Q: What surface does the binder cover?

A: The target is an HTH arsR-type domain-containing protein, and the antibody Fv covers a patch of helices together with the neighboring strands and loops. All structures and effects here come from comparing predicted interfaces, not from measurement.

Q: The target sequence is: MEGNSCIRLYADQAQIMACKSKLKAAEKAFASLSAVLSLAGNEVRLKILYLLEEEKELCPCDLSDILGMTIPAISQHLKKLKDGGIVQTQKDGQTVFYSLVKELLPIVKPFFTHINSETFKTEVT

The starting Fv, numbered sequentially along each chain, is: VH: EVQLVESGGGLVQPGGSLRLSCAASGFTIRSYIMHWVRQAPGKGLEWVAATVPRFVLSTYADSVKGRFTISADTSKNTAYLQMNSLRAEDTAVYYCARGGADTPWLFAYWGQGTLVTVSS VL: DIQMTQSPSSLSASVGDRVTITCRASQSISSFLAWYQQKPGKAPKLLIYSASNLQSGVPSRFSGSRSGTDFTLTISSLQPEDFATYYCQQGYEGYTFGQGTKVEIK

In silico complex, binder last:
């Protein structure tokens, strides 16, 4: 391999095979976590998820007012989250409310814990 | 047509194990939260466990944590409930249920149930 | 834990009667409440979701309402096929069912 060769004296075959085995055993978990991180790794969607955890449920109008974005822009992000299985909907009369799928909280809650920790450090100090 | 068919119930001694199956048809279980809900004879409904096959996540009622394991095999379109260290109070009809498409906290579809009897 | 207190535990009514079943949450659950019908030997069937929305295929004589933490299922004109046990269920935090209300037709 010209220009791209990796030179090493020895390959640790036991280490390499152990790592390959670990990755294969966790293959579905990597794919699933990657999907969640892709959806949550957008600043607007992360803010939406944070607000839904804090307030339990919000409608697109609420999110539009809070985030200072148009309802169509908010709805586009909500659709991505809903199609990704991270948020759910509930109708109350003619209003559609969004909330977090509770079973996914363990994956997303560490992000919120970090955000709240930085906020408290700034305000307290 | 959405269908859920439970199987694997039966008579078992205290401390024993059983594995329940929920064969799904008419939808892909990977896309839905799957639940187990039980009902002791003459009693009300009790939620037992949920699995999110898409993310390989599971949650449990406190009464079964450490003893029961919910799982899904998306290639077989089947959810499972492995029940270990069974007790008399686990005697119930066990229903498989699918969450709603938009509202997964709802038990939108139910199987017919399978009876588990734990007695000596 | 959110407790769901359902009342009455049983009732008897005649065909054509208006039947009202109540369910009270131990704390606010917003509109995260569903109603189910269960006939003897059968699985539960979803009737009402999000407190007041009728599930597809459910007769319009069934309705649900909310006042704060109090939820009501109403059958406006009881039919013979409505003999069943009715359960409420919250989905706000965890999943909790009420104890059930058995409706018997005279």
């Amino acid at each position: 391999m010209e220009g791209n060769s990796c030179i090493r004296l020895y390959a640790d075959q036991a280490q390499i095979m152990a790592c390959k085995s670990k990755l294969k055993a966790a293959e579905k978990a990597f794919a699933s976590l990657s999907a969640v991180l892709s959806l949550a790794g957008n600043e607007v969607r992360l803010k939406i998820l944070y607000l839904l955890e804090e307030e339990k449920e919000l409608c697109p109008c609420d999110l539009s007012d809070i985030l200072g974005m148009t309802i169509p822009a908010i709805s586009q992000h909500l659709k991505k989250l809903k199609d990704g299985g991270i948020v759910q909907t509930q109708k109350d009369g003619q209003t559609v409310f969004y909330s977090l799928v509770k079973e996914l909280l363990p994956i997303v809650k560490p992000f919120f814990t970090h955000i709240n920790s930085e906020t408290f450090k700034t305000e307290v100090t | 047509e959405v269908q859920l068919v439970e199987s694997g119930g039966g008579l078992v001694q205290p401390g024993g194990s059983l594995r329940l199956s929920c064969a799904a048809s008419g939808f892909t279980i990977r896309s839905y939260i799957m639940h187990w809900v039980r009902q002791a004879p003459g009693k009300g409904l009790e939620w037992v466990a949920a699995t999110v096959p898409r993310f390989v996540l599971s949650t449990y009622a406190d009464s079964v944590k450490g003893r029961f394991t919910i799982s899904a095999d998306t290639s077989k379109n089947t959810a499972y409930l492995q029940m270990n260290s069974l007790r008399a109070e686990d005697t119930a009809v066990y229903y498989c249920a699918r969450g709603g498409a938009d509202t997964p906290w709802l038990f939108a579809y139910w199987g017919q149930g399978t009876l588990v009897t734990v007695s000596s | 834990d959110i407790q769901m207190t359902q009342s009455p535990s049983s009732l008897s009514a005649s065909v054509g009667d208006r039947v009202t079943i109540t369910c009270r949450a131990s704390q606010s659950i917003s509109s995260f409440l569903a109603w189910y019908q269960q006939k003897p030997g059968k699985a539960p069937k979803l009737l009402i979701y999000s407190a007041s929305n009728l599930q597809s295929g459910v007769p319009s004589r069934f309705s649900g309402s909310r006042s704060g933490t109090d939820f009501t299922l109403t059958i406006s004109s009881l039919q013979p096929e409505d003999f069943a046990t009715y359960y409420c269920q919250q989905g706000y935090e965890g999943y909790t069912f009420g104890q059930g209300t058995k409706v018997e037709i005279k």

What happens with F to Y at position 55 and V to L at position 56 of VH?

A: F55 rests against the target's S32, V36 and L104, and V56 against K28. The pair is computed to be favorable and becomes the parent. Y55 keeps V36 and L104, reaches A35 and hydrogen-bonds to the G84 backbone, while L56 spans K28 and S32. Added polar anchoring and fuller packing may both help.

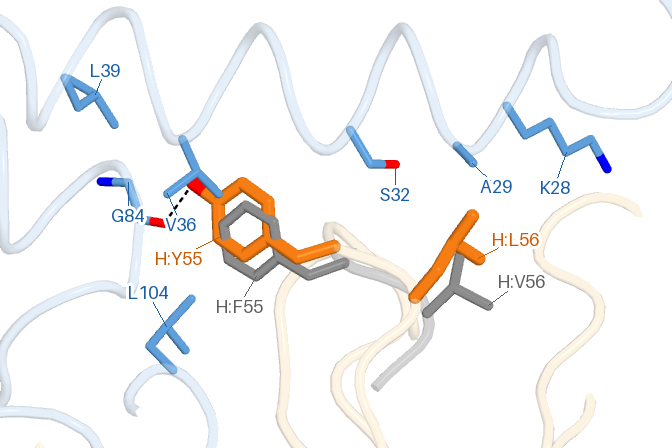
VH F to Y at position 55 and V to L at position 56 near target K28, V36 and G84, with old side chains gray, new ones orange and target residues blue. These views use one predicted model apiece and draw its polar contacts as dashes; the discussion ignores those that don't recur across predictions.

Q: And Y to L at position 55 of VH?

A: Y55 contacts the target's A35, V36, G84 and L104. This substitution is computed to be strongly unfavorable, so tyrosine stays. The model cannot place the binder reliably. Since phenylalanine also fits, the site probably needs an aromatic ring.

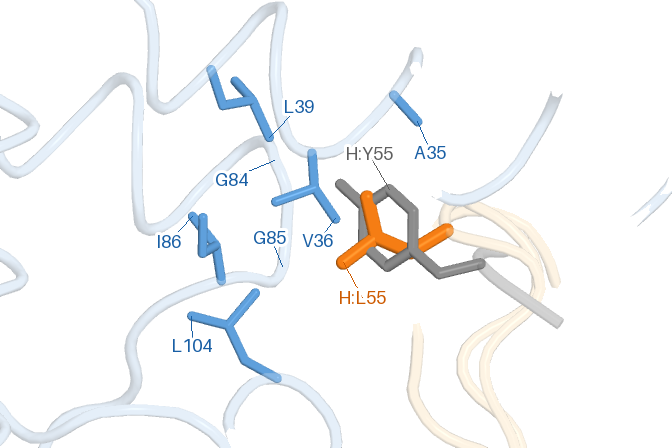
VH Y to L at position 55, near target V36, G84 and L104.

Q: What about L to V at position 57 of VH?

A: L57 lies against the target's L104 and I107. The change is computed to be neutral, and the parent stands. Valine reaches both residues, so a smaller aliphatic group apparently suffices.

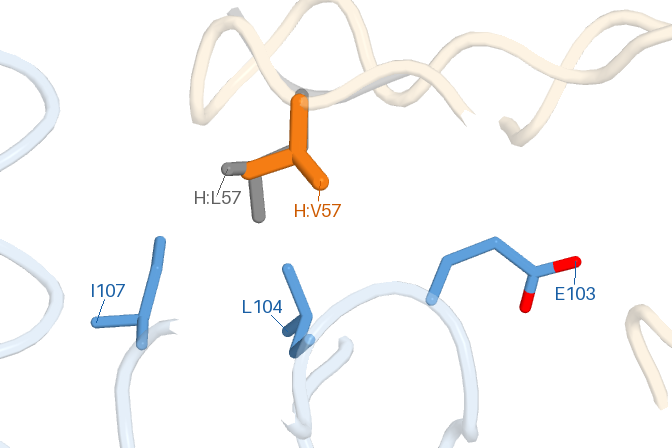
VH L to V at position 57, near target L104 and I107.

Q: How do R to N at position 30 and P to K at position 104 of VH fare?

A: R30 has no stable contact, and P104 touches the target's Q88. Together they are computed to be strongly favorable, giving a new parent. N30 stays unengaged, whereas K104 contacts Q88 and V101. The backbones of VH K104 and W105 hydrogen-bond to Q88, W105 also bonds to Q90, and VH T103 to the T89 backbone. Replacing proline frees a backbone NH and may let CDR-H3 settle along the strand, though neither substitution is tested alone.

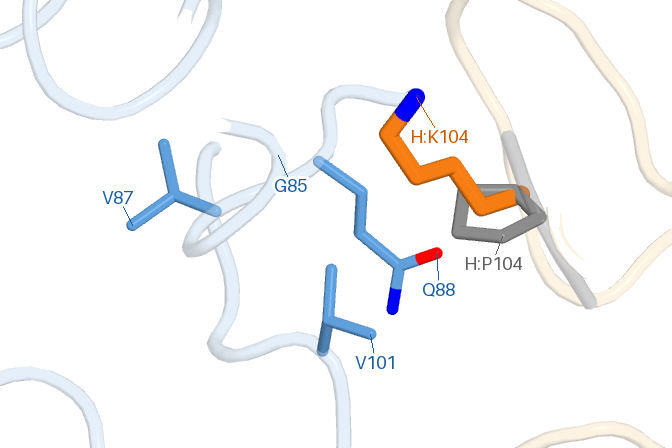
VH P to K at position 104, near target Q88 and V101.

Q: What does G to A at position 91 of VL do?

A: The G91 backbone hydrogen-bonds to the target's K102. The effect is computed to be negligible, so glycine remains. Alanine keeps that bond, which needs no side chain.

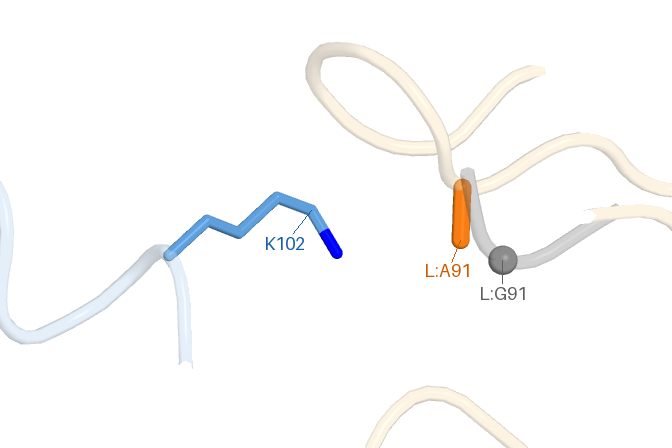
VL G to A at position 91, near target K102.

Q: And L to F at position 57 of VH, with S to P at position 30 of VL?

A: L57 touches the target's L104 and I107, while S30 hydrogen-bonds to E57. This variant is computed to be unfavorable and is dropped. F57 keeps both contacts, but P30 only grazes E57. The ring's bulk, proline's rigidity or the missing hydroxyl could each contribute.

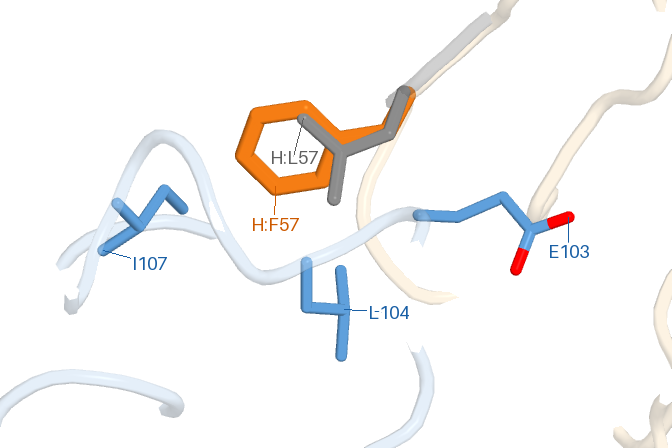
VH L to F at position 57, near target L104 and I107.

Q: What about D to F at position 102 of VH, with F to Y at position 32 of VL?

A: D102 forms a salt bridge with the target's K82 and a backbone bond with T89; F32 touches Q90 and S99. The combination is computed to be unfavorable, leaving the parent in place. F102 retains the backbone bond but merely leans on K82, while Y32 hydrogen-bonds to E57 and S99. Losing the charge pair may outweigh those gains, though the two effects cannot be separated.

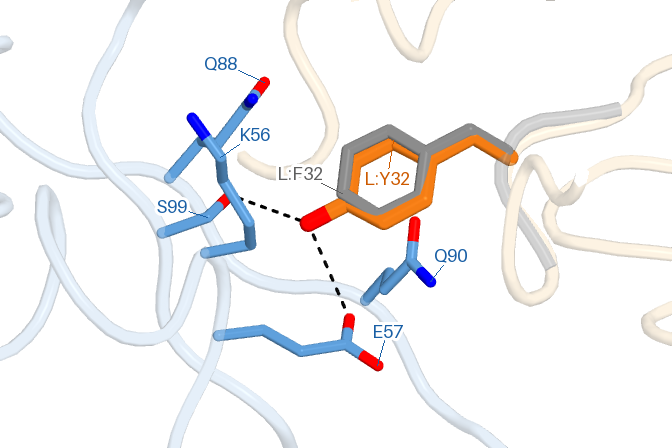
VL F to Y at position 32, near target E57, Q90 and S99.

Q: And Y to F at position 92 of VL?

A: Y92 sits against the target's K56. No real change is computed, and tyrosine is kept. Phenylalanine makes the same contact, suggesting the hydroxyl is dispensable.

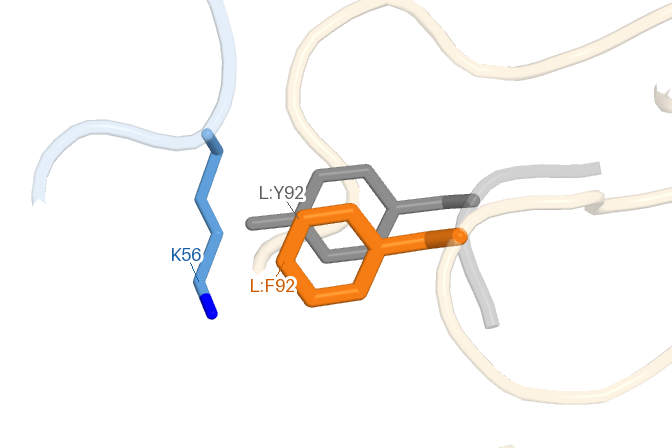
VL Y to F at position 92, near target K56.

Q: How does S to R at position 31 of VL fare?

A: S31 only brushes the target's Q90. Arginine is computed to be favorable and joins the parent. It forms a salt bridge with E57, lies along Q90 and D92, and hydrogen-bonds to the K91 backbone. A long, positive side chain likely suits this acidic patch, which serine cannot reach.

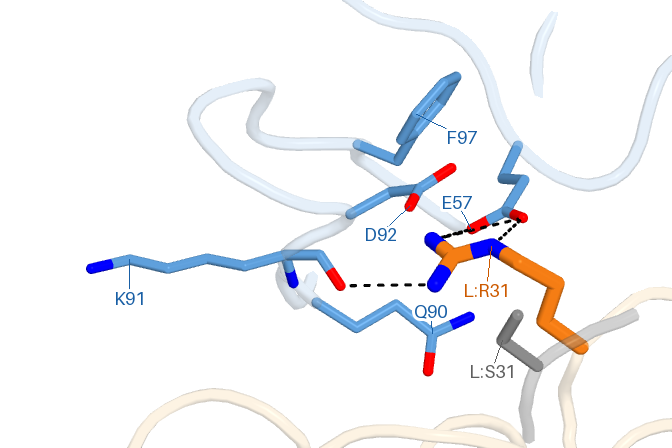
VL S to R at position 31, near target E57, Q90, K91 and D92.

Q: What about S to Y at position 50 of VL?

A: S50 touches and hydrogen-bonds to the target's Q90. The variant is computed to be neutral and is not retained. Y50 bonds to E57 instead and covers Q90, K91 and D92. VL R31 gains a salt bridge with D92 but loses its K91 bond, so gains and losses may cancel.

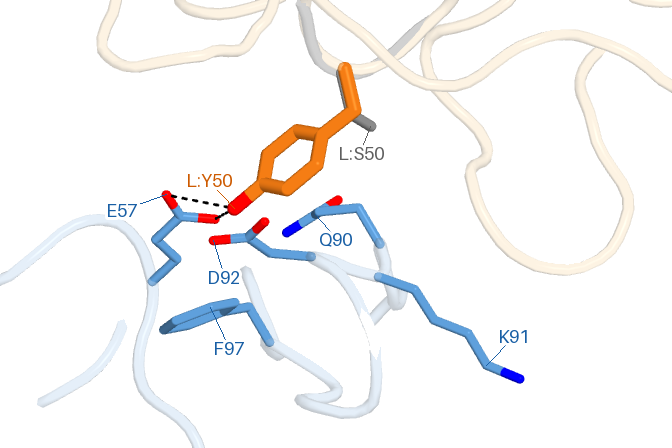
VL S to Y at position 50, near target E57, Q90, K91 and D92.

Q: And A to G at position 101 of VH?

A: A101 has no lasting target contact. The result is computed to be level with the parent, which stays. Glycine makes no contact either.

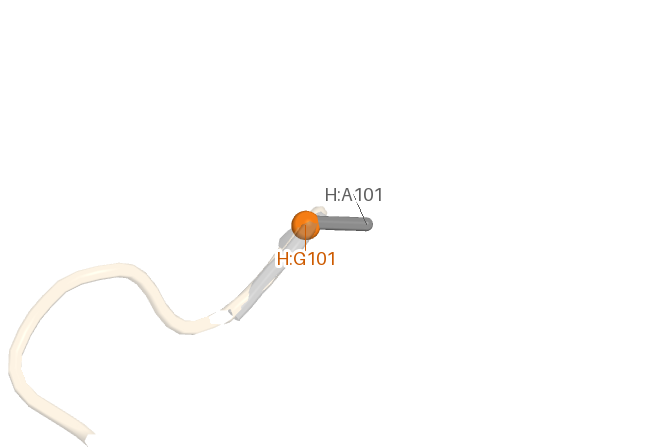
VH A to G at position 101, with no target residue close enough to draw.

Q: What does T to S at position 28 of VH do?

A: T28 sits off the interface. This is computed to be neutral and is set aside. Serine is similarly unengaged, so the lost methyl probably matters little.

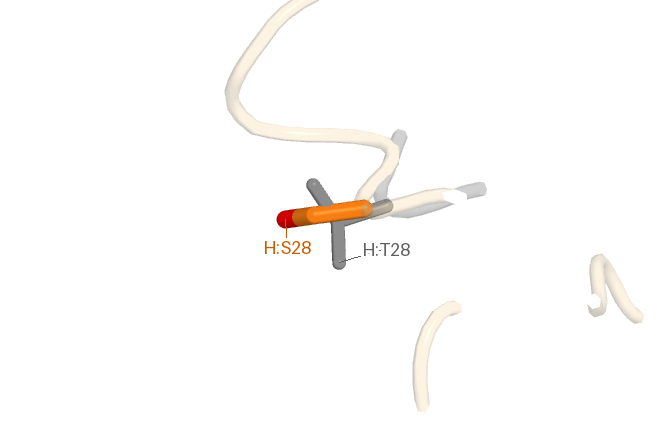
VH T to S at position 28, with no target residue close enough to draw.

Q: What if that substitution accompanies L to V at position 57 of VH?

A: T28 is unengaged, and L57 meets the target's L104 and I107. The pair is computed to be neutral, so the parent holds. V57 preserves both contacts and S28 adds none, matching their separate results.

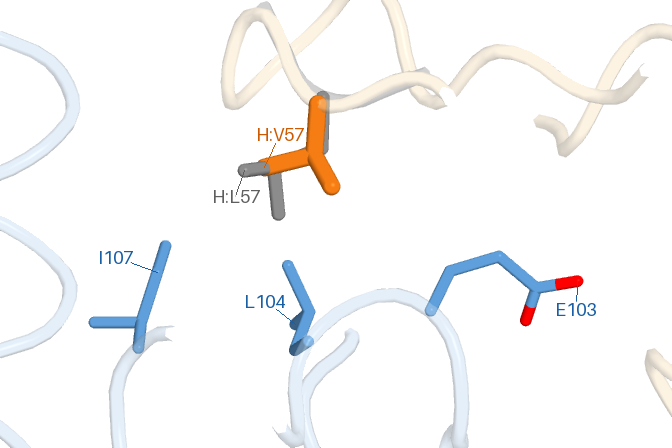
VH L to V at position 57, beside target E103, L104 and I107.

Q: And G to A at position 91 with Y to N at position 92 of VL?

A: G91 bonds to the target's K102, and Y92 touches K56. Little difference is computed, and neither is adopted. A91 loses its bond, N92 only skims K56 and K102, and VL S30 releases E57. The contacts do not explain why these losses are tolerated.

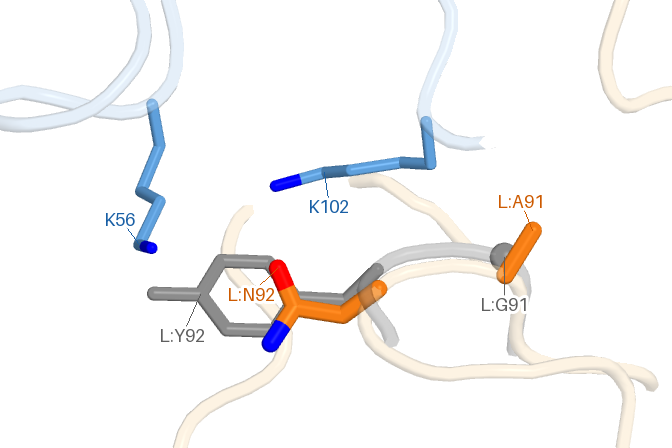
VL G to A at position 91 and Y to N at position 92, near target K56 and K102.

Q: What about G to S at position 99 of VH?

A: G99 makes no persistent contact. Serine is computed to be neutral, so glycine stays. S99 does not engage the target either, and contact shifts elsewhere seem to balance.

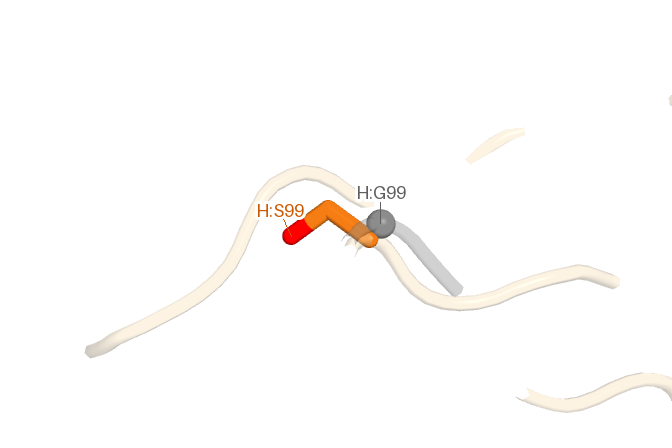
VH G to S at position 99, with no target residue close enough to draw.

Q: Which design is best overall?

A: The parent carrying VH N30, Y55, L56 and K104 with VL R31. It is computed to be far more favorable than the start, with a confidently predicted interface.

Its sequence is: VH: EVQLVESGGGLVQPGGSLRLSCAASGFTINSYIMHWVRQAPGKGLEWVAATVPRYLLSTYADSVKGRFTISADTSKNTAYLQMNSLRAEDTAVYYCARGGADTKWLFAYWGQGTLVTVSS VL: DIQMTQSPSSLSASVGDRVTITCRASQSISRFLAWYQQKPGKAPKLLIYSASNLQSGVPSRFSGSRSGTDFTLTISSLQPEDFATYYCQQGYEGYTFGQGTKVEIK

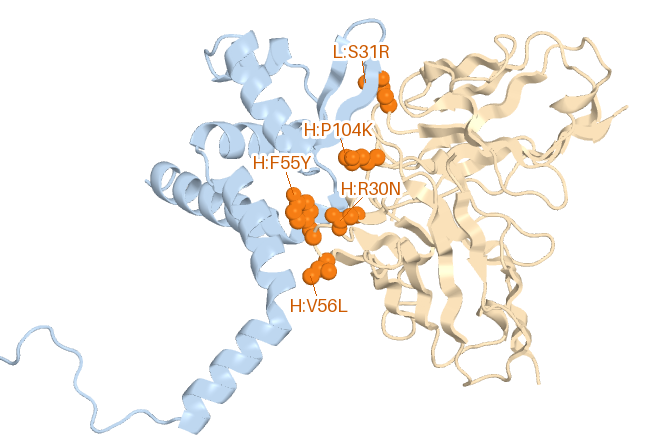
The final complex, with the target pale blue, the binder pale orange and side chains that differ from the start as orange spheres.

Q: What does this target want from a binder?

A: The predictions favor an aromatic ring at VH 55 against the target's V36 and L104, with tyrosine also bonding to G84. Beside it, they favor aliphatic residues at VH 56 and 57. CDR-H3 does best with backbone bonds to the target's Q88 and T89, and probably with lysine at VH 104 and an acid at VH 102 facing K82. At VL 31, they favor arginine reaching the target's E57.

Avoid leucine at VH 55. Less certainly, because these come from paired substitutions, avoid proline at VH 104 or VL 30, and phenylalanine at VH 57 or 102. Small changes away from the interface offer no predicted gain.